User: The target is an HTH crp-type domain-containing protein from Bacteroidota.

Target sequence: MNNSIFKDPALLEEIDRYARIKVVPRDSVLMEAGLDIVFVPIVQKGALRIVRENDEGREIFLYHLYPGQTCAMAINCCQAGKKSMVKAIAEDDTEVLQIPVKMVEEWLRFPEWKIFINSTYSNRFAELLEVIDLIAFSNMDKQLMHYLSERTKALGTNTLSITHQQIADELHTHREAISRLLRTMEEKGLVSLSRNTINVLSPVM

Starting minibinder: NDDDDEKKEIIEELFDIDYELEQQMYGRIKLINKSIEDGDDKEEVMKEYEQFEKKFETAKESIELIIKQLEKQ

This is the structural model for those sequences.
């Protein structure tokens, strides 16, 4: 039994019986979008690049799979015989453990397999939340800069007598987020912060 | 222009994330059903699902808010 991510002897016996090792050379496509999924890959060595194709055939990067990981999208797509919504490409010379799609559900009787599948979903969900947060932070940063620029123009002064809570209310966010962004802008030299006062130092906001 | 192209790319990324979140909800429901079939404690399993569902709804709301803010610019 040379499957390092699982320890349950009964599960390892099932893996040995039904799963197959496949070597995928760099840049080779392991899984095509729009085709039936018959296997779900668990990376053993190397890495897979997971992409989605849009209606125009353009590849949109989603994430990588590293050793010990599998594709949450592939698991979801194999339910009820759905076609793959993702394409999997070997980033480098890659070795995968190919799990027959029908075994994915059957092995849920093993606690270790349940944990593996649940962790696959949880880890990917956390990654998606991180991406949403990064986008939200970058967008709020731009909105705060724009807000300060508009207020200085309207008032004819770079010195604003305004609280962080007032800004948060007007931008529909939390005061703590505004305070953190303002401190970051001050560290970058874009503003100067005083009690109830914001000096806008960069007019090209 | 470059700003409009950048907004469009971000909105497309948010739609991809939204789609994947929907697929995660579907996959989680299947795991819950299987856990109940296997005799796991229904109350414990459903409580875990409800916590995930709240996070899922919050994420969907965040996506909607960001898209509205981008379109307002």
């Amino acid at each position: 039994m040379n499957n390092s991510i699982f320890k349950d002897p009964a599960l390892l016996e099932e893996i040995d019986r039904y799963a197959r090792i496949k070597v995928v050379p760099r840049d080779s496509v392991l899984m095509e979008a729009g085709l039936d999924i018959v296997f779900v890959p668990i990376v053993q060595k190397g890495a897979l690049r997971i992409v989605r194709e849009n209606d125009e055939g353009r590849e949109i990067f989603l994430y990588h799979l590293y050793p010990g990981q599998t594709c949450a999208m592939a698991i979801n797509c194999c339910q009820a015989g759905k076609k793959s919504m993702v394409k999997a490409i070997a980033e480098d010379d890659t070795e995968v453990l190919q799990i027959p799609v029908k075994m994915v559900e059957e092995w849920l009787r093993f606690p270790e397999w349940k944990i593996f599948i649940n962790s696959t979903y949880s880890n990917r969900f956390a990654e998606l939340l991180e991406v949403i947060d990064l986008i939200a932070f970058s967008n709020m940063d731009k909105q705060l800069m724009h807000y300060l620029s508009e207020r200085t123009k309207a008032l004819g002064t770079n010195t604003l007598s305004i609280t962080h809570q007032q800004i948060a209310d007007e931008l529909h966010t939390h005061r703590e987020a505004i305070s953190r962004l303002l401190r970051t802008m001050e560290e970058k030299g874009l503003v100067s912060l005083s009690r109830n006062t914001i000096n806008v130092l960069s007019p090209v906001m | 222009n470059d700003d409009d192209d950048e907004k469009k790319e971000i909105i497309e990324e948010l739609f991809d994330i939204d789609y994947e979140l929907e697929q995660q909800m579907y996959g989680r429901i299947k795991l819950i059903n299987k856990s109940i079939e296997d005799g796991d404690d229904k109350e414990e399993v459903m409580k875990e699902y409800e916590q995930f569902e709240k996070k899922f709804e919050t994420a969907k709301e965040s996506i909607e808010l960001i898209i509205k803010q981008l379109e307002k610019q």

All structures and binding outcomes here come from computation, not measurement.

Where does the binder mutant K30F stand relative to the starting design?

Reply: Ahead in predicted binding, so it becomes the current lead. On the binder's first helix, K30 meets only target Q79, whereas phenylalanine also reaches E105 and L108. The ring probably helps by covering more nonpolar surface.

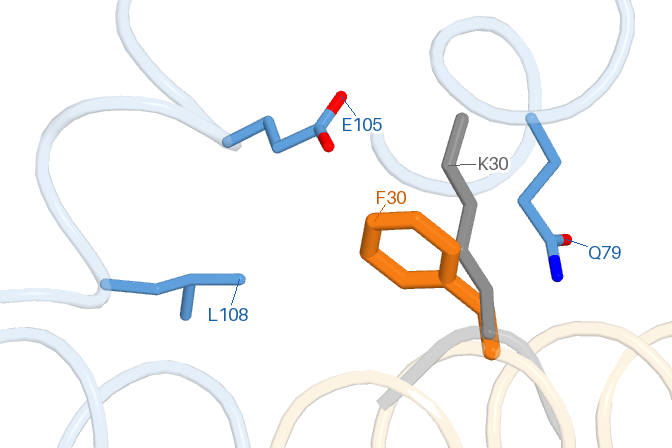
Binder swap K30F, with the old side chain gray, the new one orange, and target Q79, E105 and L108 blue. Dashes in these pictures mark polar contacts in a single prediction; the text goes by what most predictions agree on, which may be fewer bonds.

User: Where does L31K land relative to the current lead?

Reply: Far below it in the predictions. Binder L31 nestles against target L108, I117 and Y121, and with lysine the binder cannot be placed reliably. Burying a charge in that hydrophobic patch is the likely cost.

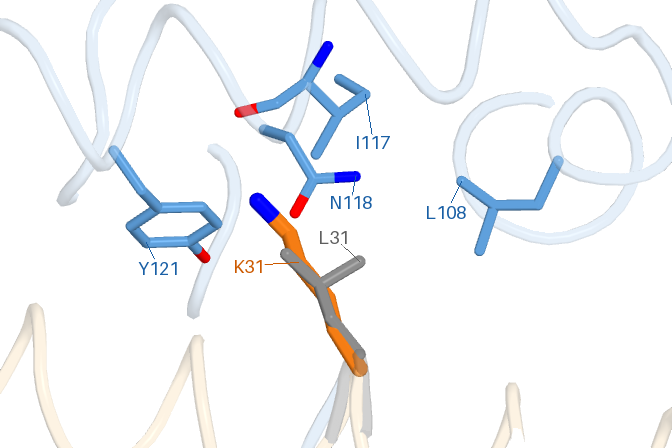
L31K laid onto the earlier design's pose, with target L108, I117, N118 and Y121.

User: Does L65R/Q69F outperform the current lead?

Reply: No, predicted performance is on par, so the lead stays. On the second helix, binder L65 only grazes the target, while arginine meets target H172 and hydrogen-bonds to the L171 backbone. Q69F trades hydrogen bonds with target N139 and L171 for contact with K142, Q143 and H146. Gains and losses may cancel.

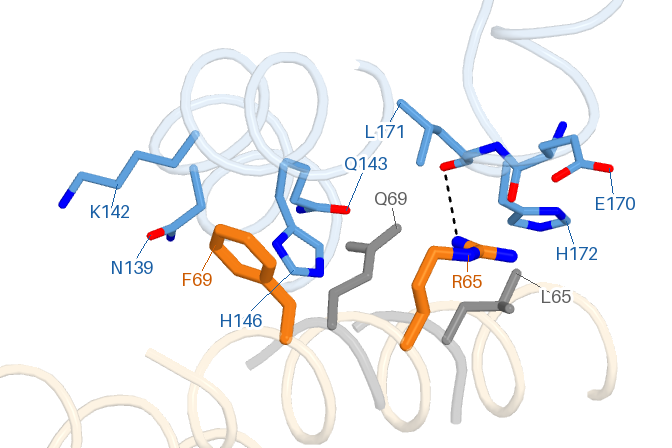
L65R/Q69F with target N139, K142, Q143, H146, L171 and H172.

User: Does R28Q/L65I weaken binding?

Reply: Yes, it is predicted to. Binder R28 lies against target Y121, which the shorter glutamine only brushes, and I65 finds no lasting partner. Binder Q24 also loses its hydrogen bond to the target's Y121 backbone. Looser contact there may be responsible, but neither swap is isolated.

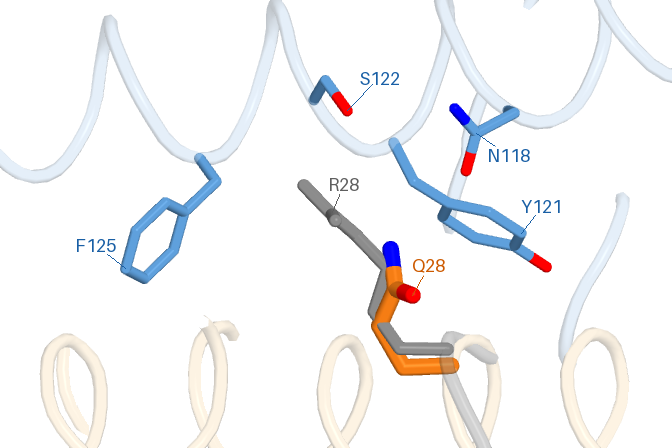
R28Q with target N118, Y121, S122 and F125.

User: Is F30L/F52Y likely to hurt the interaction?

Reply: Yes, it is expected to hurt. Binder L30 keeps target Q79 but no longer reaches E105 or L108, while binder position 52 rests against target F125 with either ring. The lost reach fits the K30F result, though the added hydroxyl could also contribute.

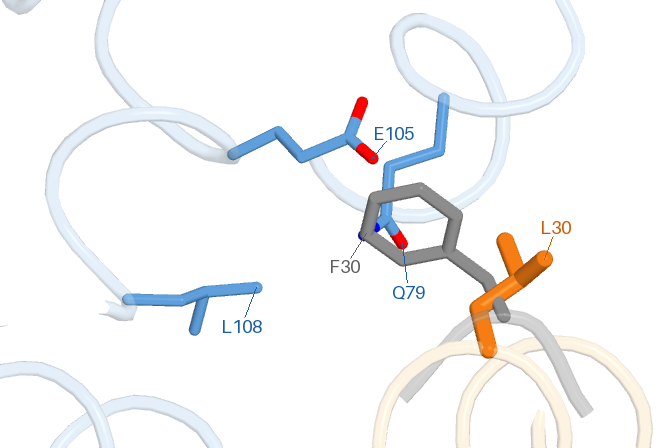
F30L with target Q79, E105 and L108.

User: Where does I17A/I63V stand against the current lead?

Reply: Level in predicted binding, and it is not kept. I17A gives up target L128 and V131, but both smaller side chains still touch target I132. Binder L21 now reaches I132 too, perhaps compensating.

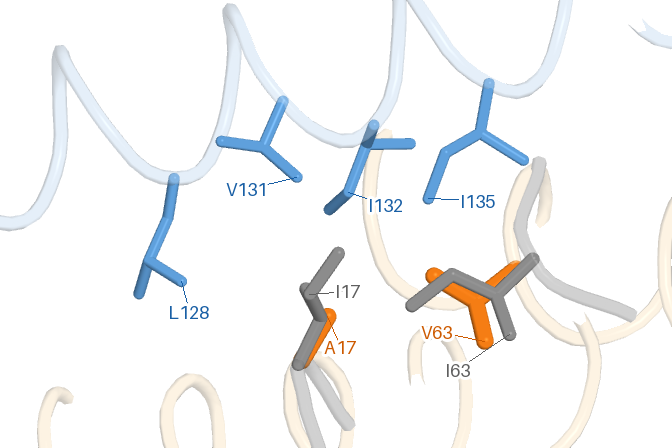
I17A/I63V with target L128, V131, I132 and I135.

User: Where does E20D/K72L land?

Reply: Below the current lead, as modelled. Binder D20 retains the salt bridge to target R124, but K72L removes a hydrogen bond to target H172, and binder Q24 loses hold of target Y121. The shorter acid may shift the helix, although its effect cannot be separated from that of K72L.

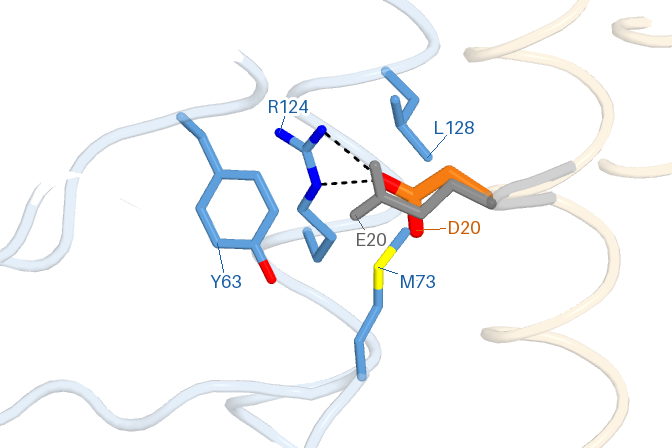
E20D with target Y63, M73, R124 and L128.

User: Is it correct that Q24W/R28V outperforms the current lead?

Reply: No, it is predicted to underperform. Binder W24 preserves glutamine's contacts with target Y121 and F125, including the backbone hydrogen bond. R28V loses target Y121 and gains nothing steady, making it the likelier, though unproven, cause.

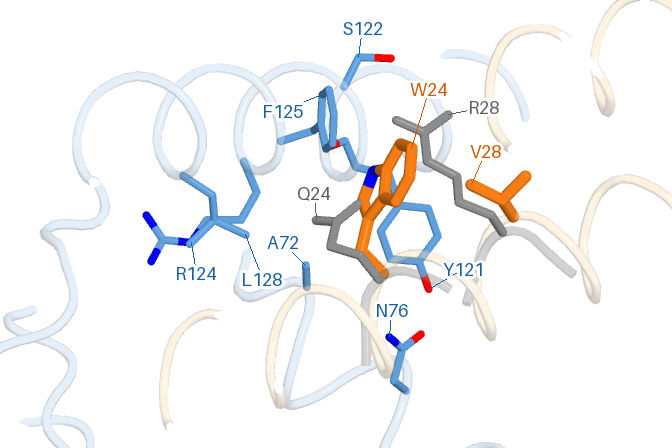
Q24W/R28V with target Y121, S122, R124 and F125.

User: Does L31M/S62N weaken binding?

Reply: No, predicted binding looks unaffected, and the lead stays. Methionine covers target L108, I117 and Y121 as leucine does, while binder position 62 only skims target I132 either way. Set beside L31K, this suggests that position 31 needs hydrophobic character more than one exact shape.

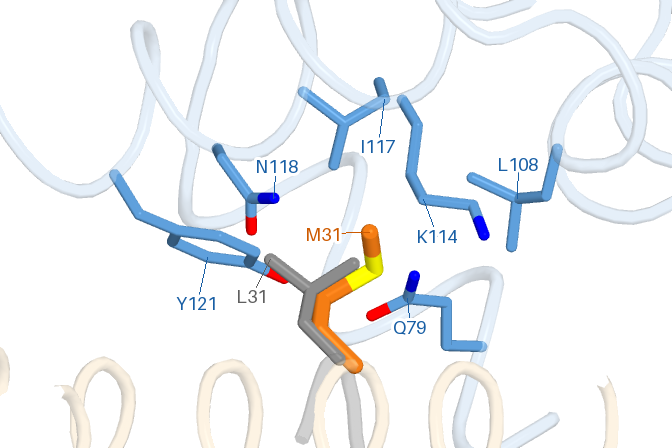
L31M with target L108, I117, N118 and Y121.

User: Is L21I/R28Q likely to hurt?

Reply: Yes, the modelled interaction is weaker. Binder I21 keeps leucine's contacts with target F125 and L128. As in the earlier R28Q mutant, binder Q28 hardly reaches target Y121 and binder Q24 loses its bond to that backbone. The repetition points toward R28Q without clearing L21I.

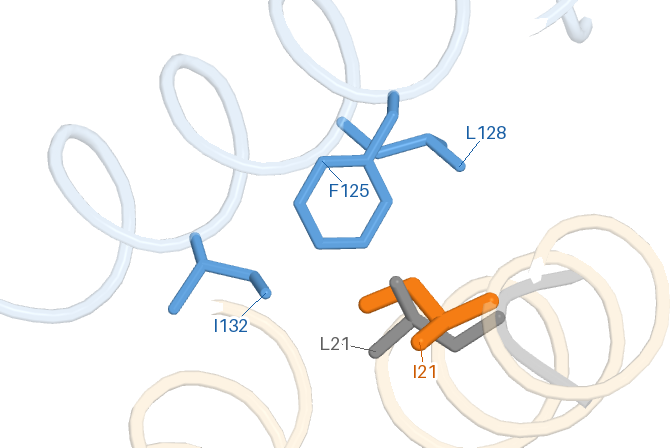
L21I with target F125, L128 and I132.

User: Where does D16Q/E20W stand relative to the current lead?

Reply: Far behind in predicted binding. Binder D16 and E20 form salt bridges with target R52 and R124, respectively, and both disappear. Glutamine hydrogen-bonds to R52 instead, while tryptophan lies against target L62, M73, V86 and L128. The added nonpolar contact apparently cannot replace the charge pairing.

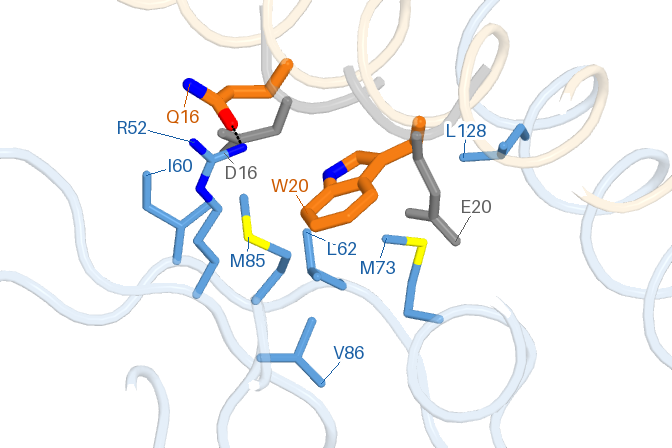
D16Q/E20W with target R52, L62, M73, V86 and L128.

User: Where does Q24I land?

Reply: On par in the predictions, so it is not adopted. Isoleucine cannot make glutamine's hydrogen bond to the target's Y121 backbone, but it stays against Y121 and F125 and adds R124. That bond therefore seems dispensable when nonpolar contact takes its place.

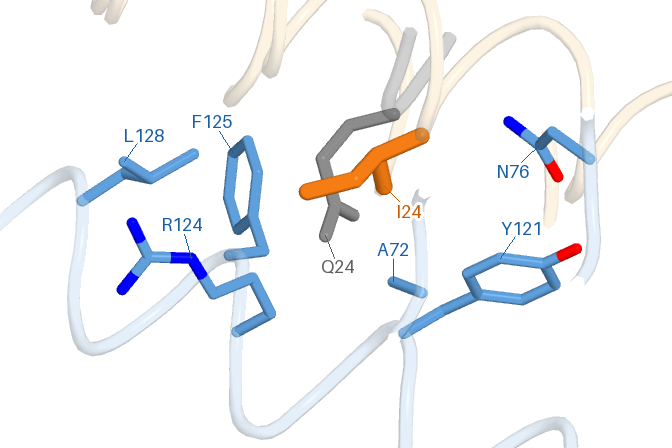
Q24I with target Y121, R124, F125 and L128.

User: Does A59T outperform the current lead?

Reply: No, it is computed to underperform. On the second helix, binder A59 makes only glancing contact with target L129 and I132. Threonine presses against L129, and binder I66 loses target I135. A branched side chain may wedge the surfaces apart here.

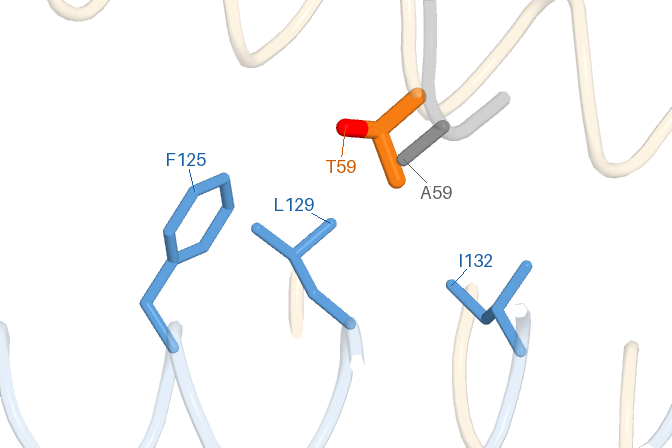
A59T with target F125, L129 and I132.

User: Does D16I/Y19E weaken binding?

Reply: No, it strengthens predicted binding, and both swaps join K30F in the current lead. D16I gives up the salt bridge to target R52 but stays against it and adds I60. Y19E leaves target M73 and M85 and takes over that bridge, while binder E12 gains target N54 and I60. The pair may work by adding hydrophobic contact while keeping R52 paired, though neither swap is tested alone.

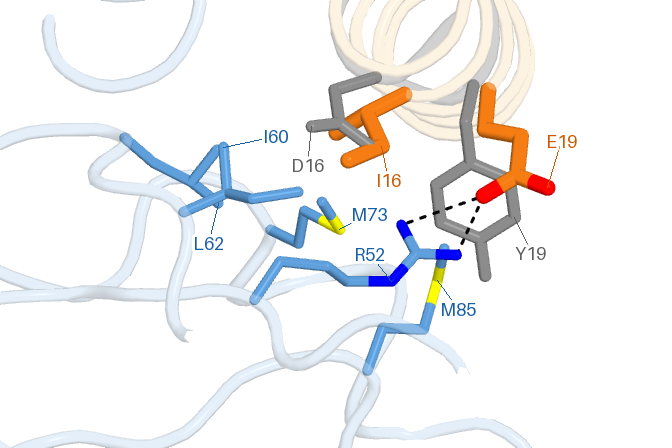
D16I/Y19E with target R52, I60, M73 and M85.

User: Is Q24K likely to hurt the interaction?

Reply: Yes, the predicted damage is large. Binder Q24 sits against target Y121 and F125, and with lysine no dependable bound arrangement emerges. Since isoleucine is tolerated in the previous lead, the likely problem is a positive charge among those rings and near target R124.

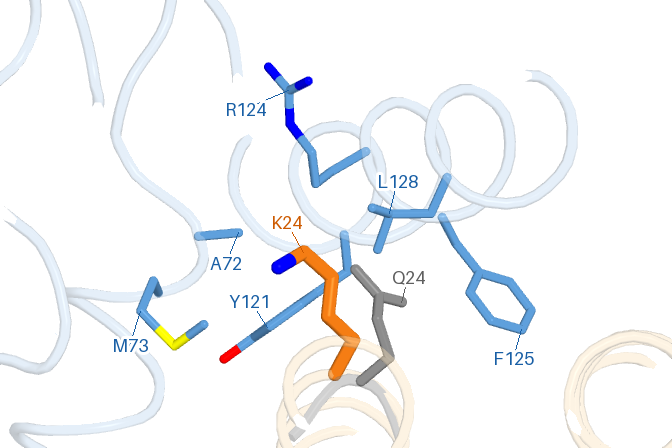
Q24K with target M73, Y121, R124 and F125.

User: Where does E9Q/R28Y stand against the current lead?

Reply: Behind it, as modelled. E9Q loses a faint contact with target R58. Binder Y28 merely brushes target N118 instead of lying on Y121, and binder Q23 and Q24 lose hydrogen bonds to target N76 and Y121. Bulk alone seems not to replace arginine, though E9Q may share the blame.

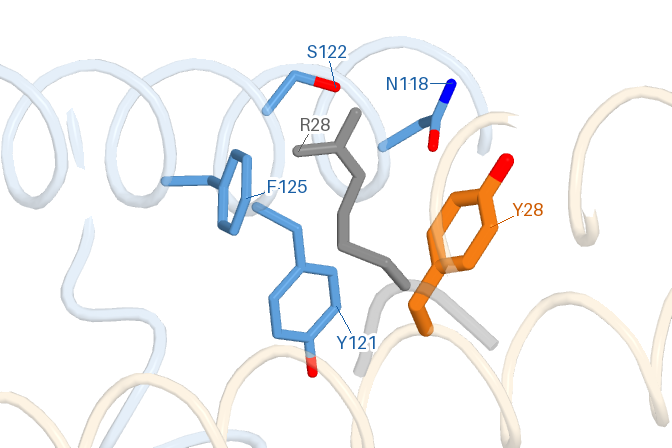
R28Y with target N118, Y121, S122 and F125.

User: Where does F56L land?

Reply: On par in predicted binding, leaving the lead unchanged. On the second helix, leucine settles against target F125, which binder F56 scarcely reaches. Elsewhere binder I17 regains target L128 while binder Q23 loses its hydrogen bond to target N76, so the changes may balance.

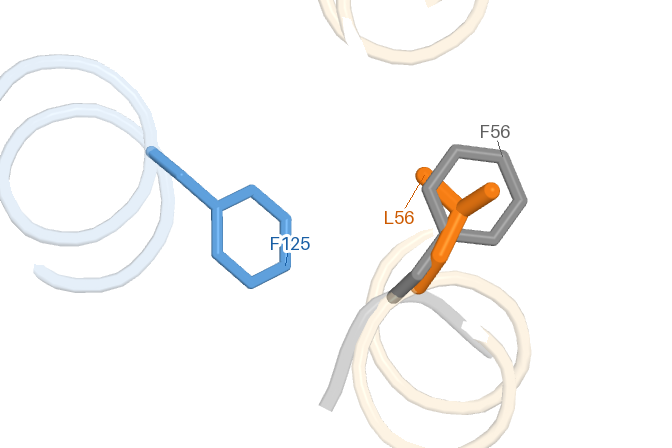
F56L with target F125.

User: Is it correct that A59I/L65R outperforms the current lead?

Reply: No, it is predicted to underperform by a wide margin. Binder I59 pushes against target F125 and L129, and L65R moves from target H174 to H172. Binder E20 loses its salt bridge to target R124, and binder Q24 its bond to target Y121. Crowding at 59 is the likelier cause, since A59T alone does worse and L65R appears in an earlier level mutant.

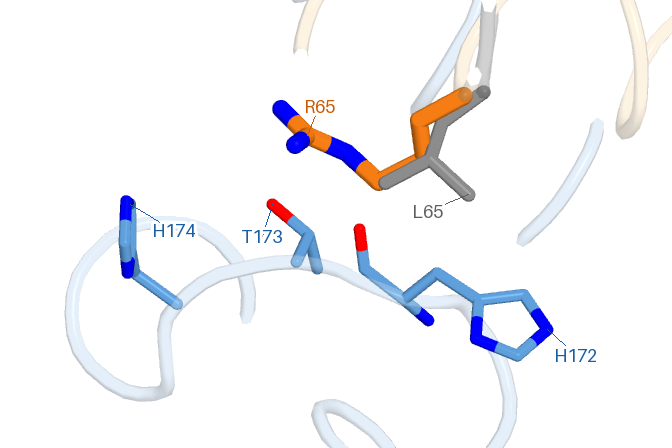
L65R with target H172, T173 and H174.

User: Which design comes out best overall?

Reply: The D16I/Y19E/K30F mutant, which is predicted to bind better than the start and has a confidently modelled interface.

Final sequence: NDDDDEKKEIIEELFIIDEELEQQMYGRIFLINKSIEDGDDKEEVMKEYEQFEKKFETAKESIELIIKQLEKQ

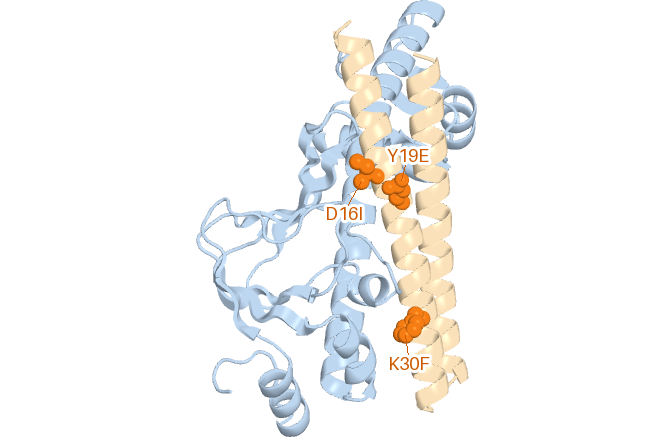
The final complex, with the target pale blue, the binder pale orange and the D16I/Y19E/K30F side chains as orange spheres.

User: What does this target want from a binder?

Reply: The predictions favor a hydrophobic face flanked by paired charges. Binder L14, I17, L21, F52, I63 and I66 cover the target's helical stretch from F125 to A136, with some trimming tolerated at 17 and 63. Binder position 31 suits leucine or methionine against target L108, I117 and Y121, and position 30 favors phenylalanine, which ends up against target I75 and E105.

They also favor acids facing the target's arginines: binder E20 for R124, and binder E19 for R52 alongside a hydrophobic I16. Near target Y121, binder position 24 accepts glutamine or isoleucine. Binder R28 is best kept, since every mutant replacing it fares worse, though always with a second swap.

The changes to avoid, by these predictions, are lysine at binder position 24 or 31, stripping away the acids that pair with target R52 and R124, and larger, branched side chains in place of binder A59.